# Antibody Fv design review: Thiothrix 4-oxalocrotonate tautomerase

The starting design was an antibody Fv, a paired heavy and light variable domain, with no dependable predicted placement on its target, 4-oxalocrotonate tautomerase from Thiothrix. All structures and binding effects described here were computed, and none was measured.

Target: MPYIRVQLGKPVSPTETLRLADGITDVMTTILHKKQSLVSVSVETLPASQWFIGGQNMAEQTETTAFVSAKITEGTNTVEEKAQAIAAIYTLLGEVLGTLAEASYIVLDCLPATDWGYGGRTPASRKG

Starting design: VH: EVQLVESGGGLIQPGGSLRLSCAASGLTFSSYFLSWVRQAPGKGLEWVSVILVVDFTYYADSVKGRFTISRDNSKNTLYLQMNSLRAEDTAVYYCARIYNGKYSWGQGTLVTVSS VL: DIQMTQSPSSLSASVGDRVTITCQASQDIDYLLNWYQQKPGKAPKLLIYDADELHTGVPSRFSGSGSGTDFTFTISSLQPEDIATYYCQQGRDLPSTFGQGTRLEIK

This is the structural model for those sequences.
Amino acid sequence: MPYIRVQLGKPVSPTETLRLADGITDVMTTILHKKQSLVSVSVETLPASQWFIGGQNMAEQTETTAFVSAKITEGTNTVEEKAQAIAAIYTLLGEVLGTLAEASYIVLDCLPATDWGYGGRTPASRKG
Amino acid sequence: EVQLVESGGGLIQPGGSLRLSCAASGLTFSSYFLSWVRQAPGKGLEWVSVILVVDFTYYADSVKGRFTISRDNSKNTLYLQMNSLRAEDTAVYYCARIYNGKYSWGQGTLVTVSS
Amino acid sequence: DIQMTQSPSSLSASVGDRVTITCQASQDIDYLLNWYQQKPGKAPKLLIYDADELHTGVPSRFSGSGSGTDFTFTISSLQPEDIATYYCQQGRDLPSTFGQGTRLEIK
């Protein structure tokens, strides 16, 4: 059920995009136990000149930047599963993109089962 | 084509040690979760250990403290160090890749622990 | 740990029969249930994933169904090459546990 938004501080090839989407899907299914067919990943980029860490323009740095926001249903994952997912996504980004700035955030947005949905229905309404 | 080949099995006395290896072709181990699963003669499948992309490791209670899973990504090789072996560790040991929650298996290597 | 209970432990059937094997989880695993076939002396082979999805190259006589705690694996018309032991496996939690297996024989 998760939706994952990926923002990157550099251009990526179609091959790199596929590697990221595939790897994120694997984290969502293997670590967070989500249904593969419902994992939705979008990837977008920003110019490095529009990204700042500690007040420094990232166009002037050698590291690349990333931000990942993954929406999941609250209460469906343990603290340890969440920690492993964050670490695995960060590692994946580094493998695909090269040296990643430490201030690249991976966020798990845990939403009440009443407050989001797919196919026009909430998770709460699908439990029935 | 992805292939997993286990090696290092054999006959060992109780209390002994062995190191199992699993070599892969057609994939890069650093991108996958890797596992050891064993099967005692005439018995079912028993999960032994898993190593995640960030080298987090988990073990079955029956082997915890005695077995260590590791990998060398430069050699594309998974290891299982087995110490303080017992007769009940006798099994075929399978190397497996986990992808989207599913196992892809090697052919297995036999470990026999006997006096 | 999530315990997986398969039924029956063994069964005999004739070529052409419909065969059904069940698997029950000790807690809700949603649809995160896989089925494997293991022939003597061979590694397990994935047949069905996520309860009802047929793995690539698997004959259409194999199917799966269920969600939550109760799952069913079916062979619609048994063939001689289907002699094997069948295992369910939950993909919900670590450790990823297996059912005890069902040995299928031809009468």

Each candidate was built on the reference, the best design up to that point, and compared with it. Numbering runs sequentially along each chain.

## 1. Light 50

Changing D to I at light position 50 scored below the reference and was dropped. It replaced a CDR-L2 charge with a hydrophobic group, but neither design docked reliably enough for contacts to explain the loss.

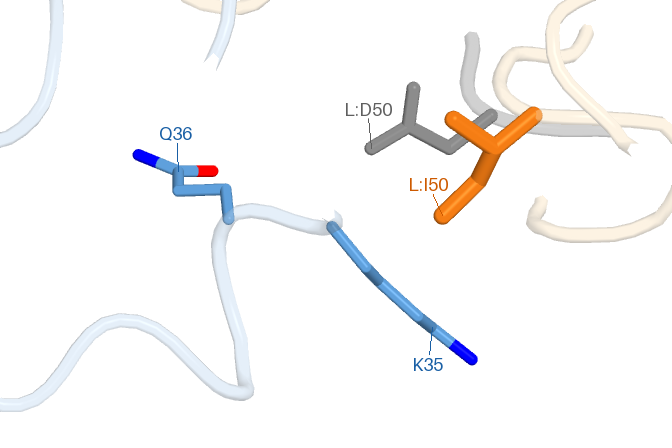
Light D to I at position 50 near target K35 and Q36, with the old side chain gray, the new one orange and target residues blue. These views use one predicted model apiece and draw its polar contacts as dashes; the description keeps to bonds found in a majority of the models.

## 2. Heavy 30 and 98

This candidate combined S to N at heavy position 30 (CDR-H1) with I to T at heavy position 98 (CDR-H3). Predicted binding was weaker, and both were discarded. The placement remained uncertain, leaving the cause open.

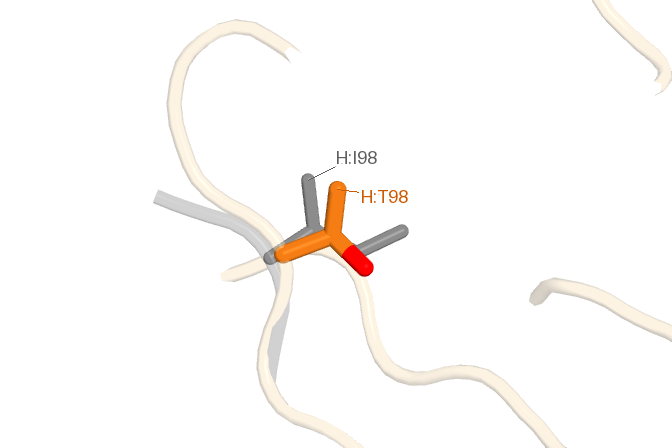
Heavy I to T at position 98, with the old binder overlaid on the new pose.

## 3. Heavy 58 and light 49

Y to F at heavy position 58 (CDR-H2) and Y to N at light position 49 (framework) gave a predicted loss. The first removed a hydroxyl and the second an aromatic ring, with no trustworthy interface to interpret. The reference stood.

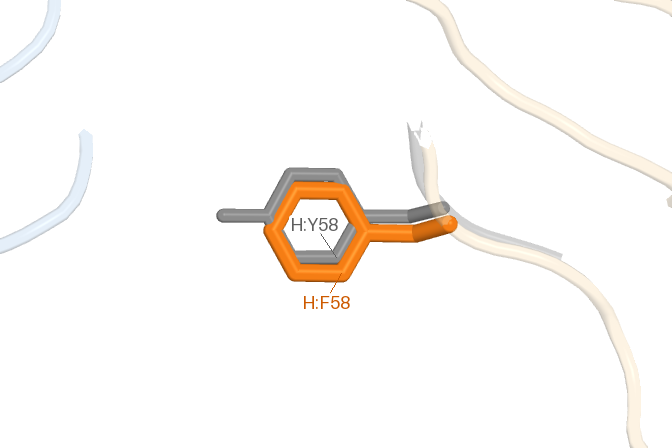
Heavy Y to F at position 58, with the old binder overlaid on the new pose.

## 4. Heavy 33 and 58

With F to I at heavy position 33 and Y to K at heavy position 58, the candidate scored above the reference and replaced it. The Fv now had a credible pose. Heavy I33, in CDR-H1, rested against target T30 and I31, whose branched side chains offer a nonpolar surface. Heavy K58 made no consistent contact, though the gain could not be assigned to either substitution alone.

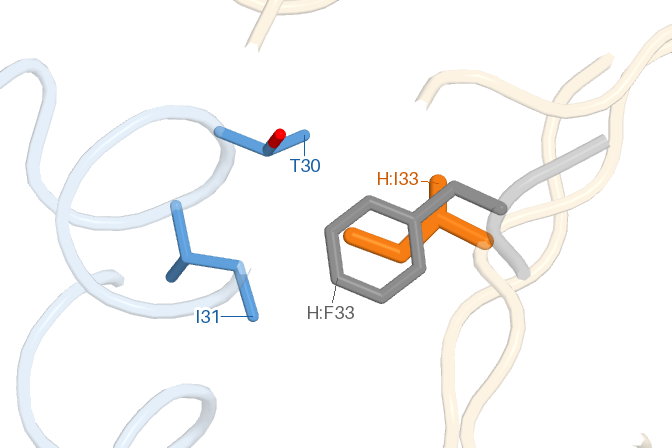
Heavy F to I at position 33 beside target T30 and I31.

## 5. Heavy 99

Predicted binding was stronger after Y to K at heavy position 99, which was kept. The CDR-H3 tyrosine had hydrogen-bonded to target D22 and lain against D22 and D26. Lysine formed a salt bridge with D22 while still touching D26. A positive charge probably suited this acidic stretch of helix better than a neutral ring.

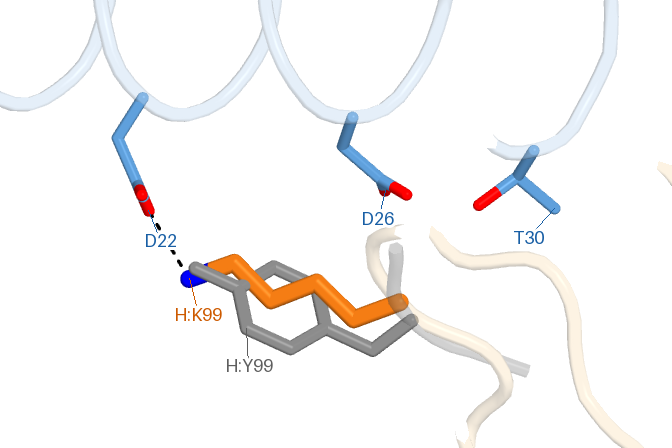
Heavy Y to K at position 99 with target D22, D26 and T30.

## 6. Light 32 and 93

L to N at light position 32 and D to T at light position 93 brought a predicted gain, and both were carried forward. In CDR-L1, the leucine had simply leaned on target H33, whereas asparagine hydrogen-bonded to its backbone. In CDR-L3, the aspartate had sat near the like charge of target E81, while neutral threonine only grazed H33.

The backbones of light G91 and R92 also gained hydrogen bonds to H33. Meanwhile, heavy L27 left target R19, and heavy S30 and S31 lost backbone bonds to target E95. Better hydrogen bonding, relief of repulsion or both may have outweighed those losses.

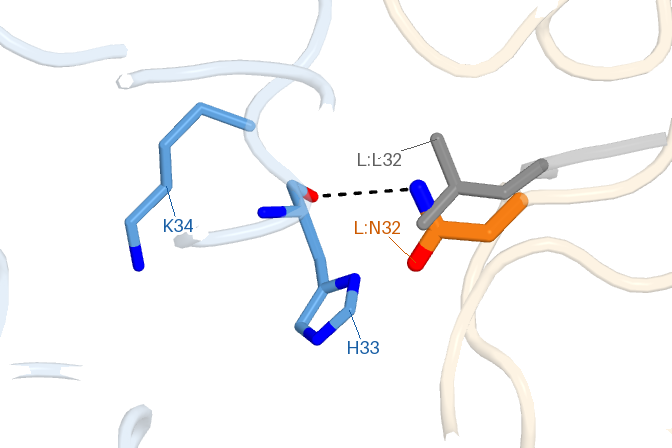
Light L to N at position 32 beside target H33 and K34.

## 7. Light 91

G to T at light position 91 scored above the reference and was adopted. Both residues made a backbone hydrogen bond to target H33, so contacts did not explain the gain. Threonine may have steadied CDR-L3 by limiting backbone flexibility.

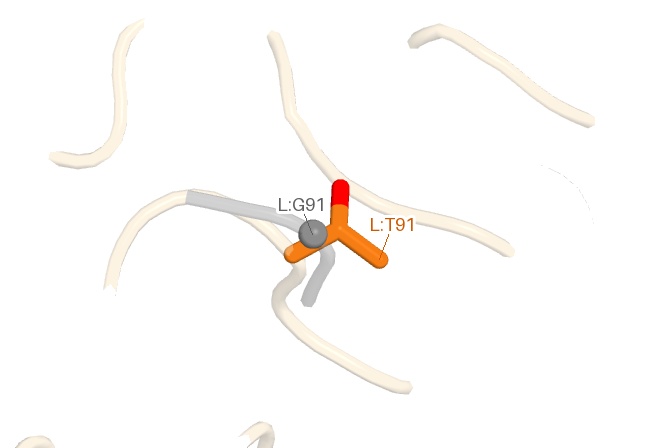
Close-up of light G to T at position 91.

## 8. Heavy 32

Y to A at heavy position 32 left predicted binding essentially unchanged, so tyrosine stayed. Neither side chain engaged the target consistently, suggesting that this CDR-H1 ring contributed little.

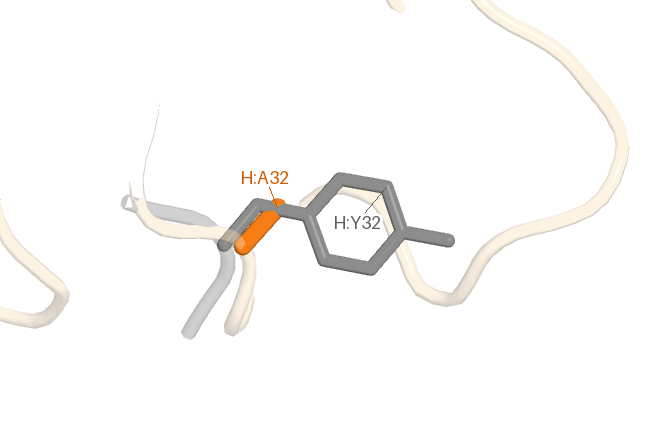
Close-up of heavy Y to A at position 32.

## 9. Heavy 98 and light 31

Pairing I to V at heavy position 98 with Y to F at light position 31 scored level with the reference, and neither was kept. Valine touched target T30 as isoleucine had. In CDR-L1, phenylalanine preserved the packing against target K34 and K35 but lacked tyrosine's hydrogen bond to the K35 backbone.

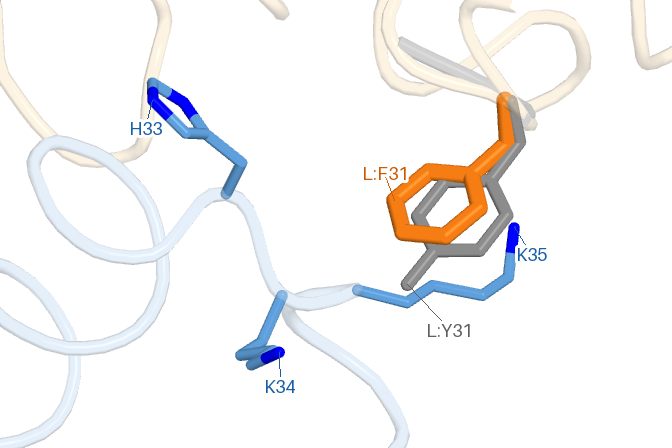
Light Y to F at position 31 with target H33, K34 and K35.

## 10. Heavy 98

On its own, I to V at heavy position 98 produced no clear predicted gain or loss. Contact with target T30 persisted, so the smaller branched hydrocarbon seemed sufficient. The reference retained isoleucine.

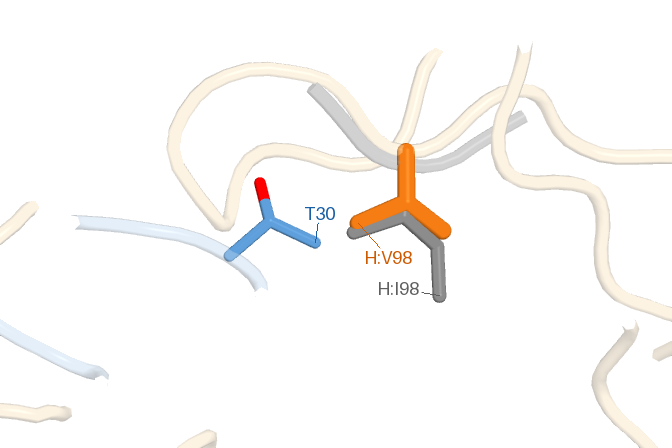
Heavy I to V at position 98 beside target T30.

## 11. Light 32 and 50

N to Y at light position 32, together with D to I at light position 50, scored far below the reference and was set aside. Like asparagine, tyrosine touched target H33 and hydrogen-bonded to its backbone. Isoleucine lost the aspartate's slight contact with target K35 and Q36. Those changes hardly explained so large a drop. Added bulk at 32 or the loss of a negative charge near K35 might have contributed.

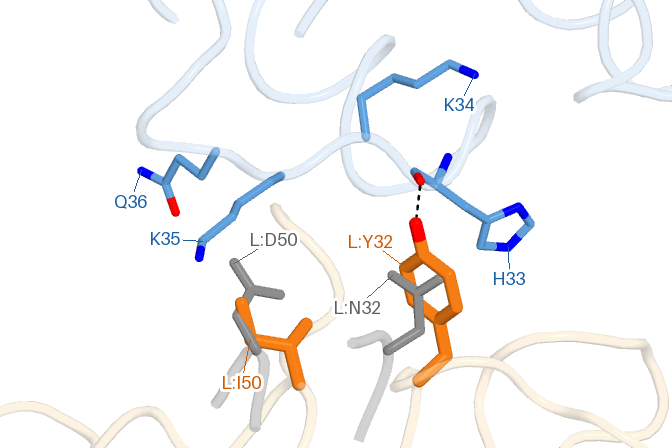
Light N to Y at position 32 and D to I at position 50 with target H33, K34, K35 and Q36.

## 12. Light 31

Y to F at light position 31 alone scored about the same as the reference, which kept its tyrosine. The ring still lay against target K34 and K35, plausibly along their hydrocarbon stems. The missing hydrogen bond to the K35 backbone appeared dispensable.

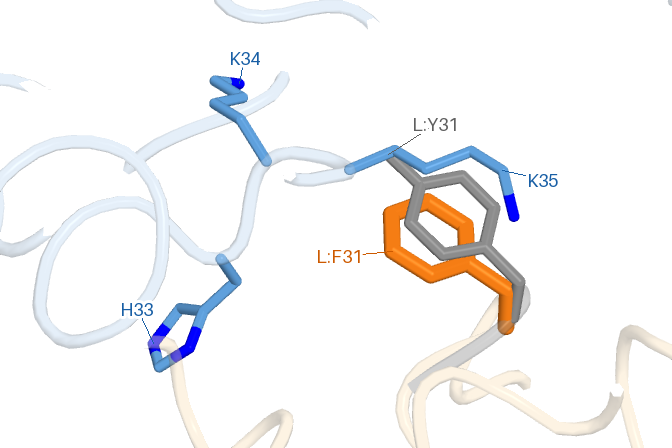
Light Y to F at position 31 near target H33, K34 and K35.

## 13. Heavy 52 and 98

Predicted binding was much weaker with L to T at heavy position 52 and I to K at heavy position 98, and neither went forward. The shorter CDR-H2 threonine gave up leucine's contact with target Q84. Lysine still reached target T30 but put a charge where a hydrocarbon had been.

Heavy I33 also lost target I31, and light Y31 stopped packing against target K35. Light E53 gained a salt bridge to K35 and a hydrogen bond to target S37, which apparently could not make up for the disturbed packing.

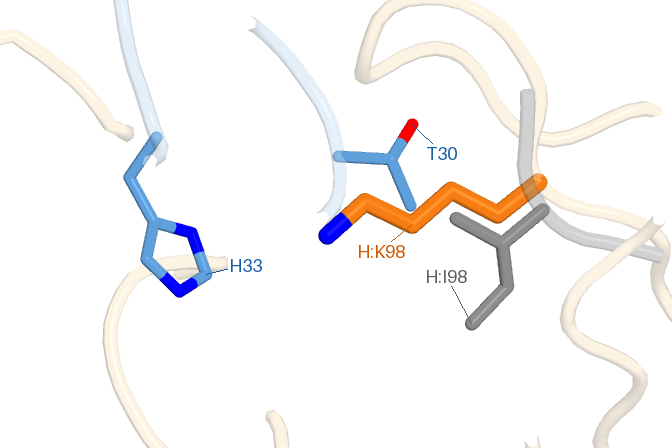
Heavy I to K at position 98 with target T30 and H33.

## 14. Heavy 98 and light 50

A large predicted loss followed I to T at heavy position 98 and D to N at light position 50, so the reference stayed. Threonine maintained contact with target T30 but added a hydroxyl there. Asparagine lacked the aspartate's charge and its glancing contact with target K35 and Q36, and light N32 lost its bond to the target H33 backbone. Either substitution could have been responsible.

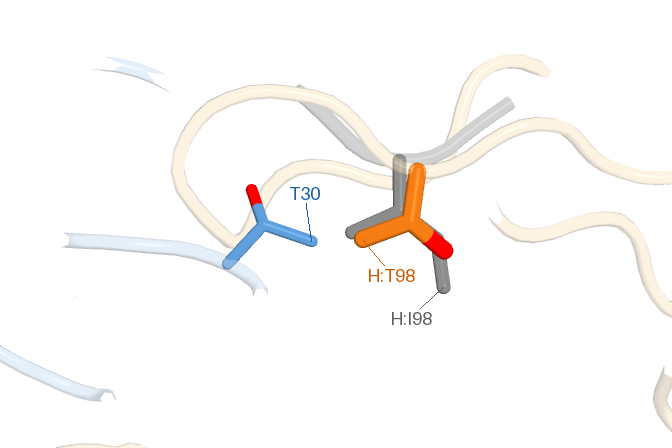
Heavy I to T at position 98 beside target T30.

## 15. Heavy 30 and 101

The candidate with S to H at heavy position 30 and G to A at heavy position 101 scored above the reference and took its place. Serine had only brushed target E95, while the larger histidine lay against it and formed a hydrogen bond. Alanine preserved glycine's backbone bond to target T30 and may have stiffened CDR-H3. Their separate contributions were not resolved.

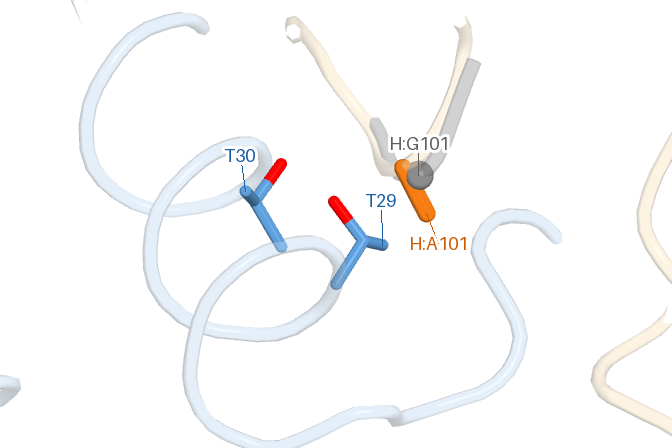
Heavy G to A at position 101 near target T29 and T30.

## The resulting design and the target's preferences

Candidate 15 was the best overall, scoring far above the start with a confidently predicted interface. It carried heavy H30, I33, K58, K99 and A101, and light N32, T91 and T93.

Final design: VH: EVQLVESGGGLIQPGGSLRLSCAASGLTFHSYILSWVRQAPGKGLEWVSVILVVDFTKYADSVKGRFTISRDNSKNTLYLQMNSLRAEDTAVYYCARIKNAKYSWGQGTLVTVSS VL: DIQMTQSPSSLSASVGDRVTITCQASQDIDYNLNWYQQKPGKAPKLLIYDADELHTGVPSRFSGSGSGTDFTFTISSLQPEDIATYYCQQTRTLPSTFGQGTRLEIK

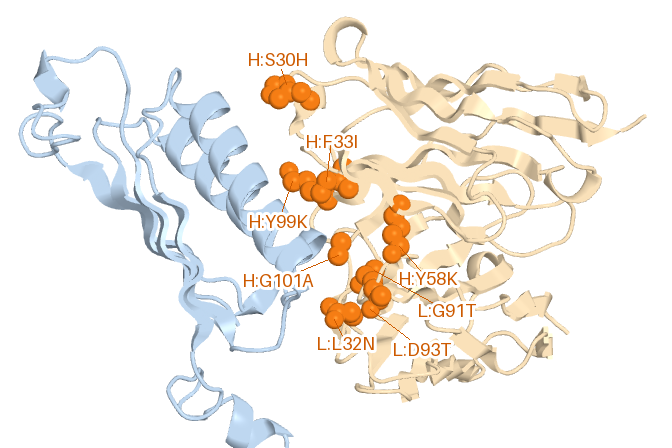
The final complex, with the target pale blue, the binder pale orange and side chains that differ from the start shown as orange spheres.

Along the target helix from D22 to I31, the predictions favored a positive charge at heavy 99 for D22 and branched hydrophobic side chains against T30 and I31: I at heavy 33, and I or V at heavy 98. Heavy N100 hydrogen-bonded to target D26, T29 and T30, and heavy K102 to Q36, though neither was varied.

Nearby, hydrophobic heavy L52, V53, V54 and F56 covered target E80, Q84, A87 and T91. Heavy H30 supplied a hydrogen-bonding partner for target E95.

Around the target's H33 to K35 loop, the predictions favored an aromatic ring at light 31, a compact polar asparagine at light 32, and a neutral threonine at light 93, near target E81. Threonine was preferred to glycine at light 91. Light D50 and D52 offered negative charge near target K35, with D52 forming a salt bridge.

The predictions argued against removing the light 50 aspartate, placing T or K at heavy 98, shortening heavy L52, or putting tyrosine at light 32. Most of that evidence came from paired substitutions, so each individual warning remained tentative.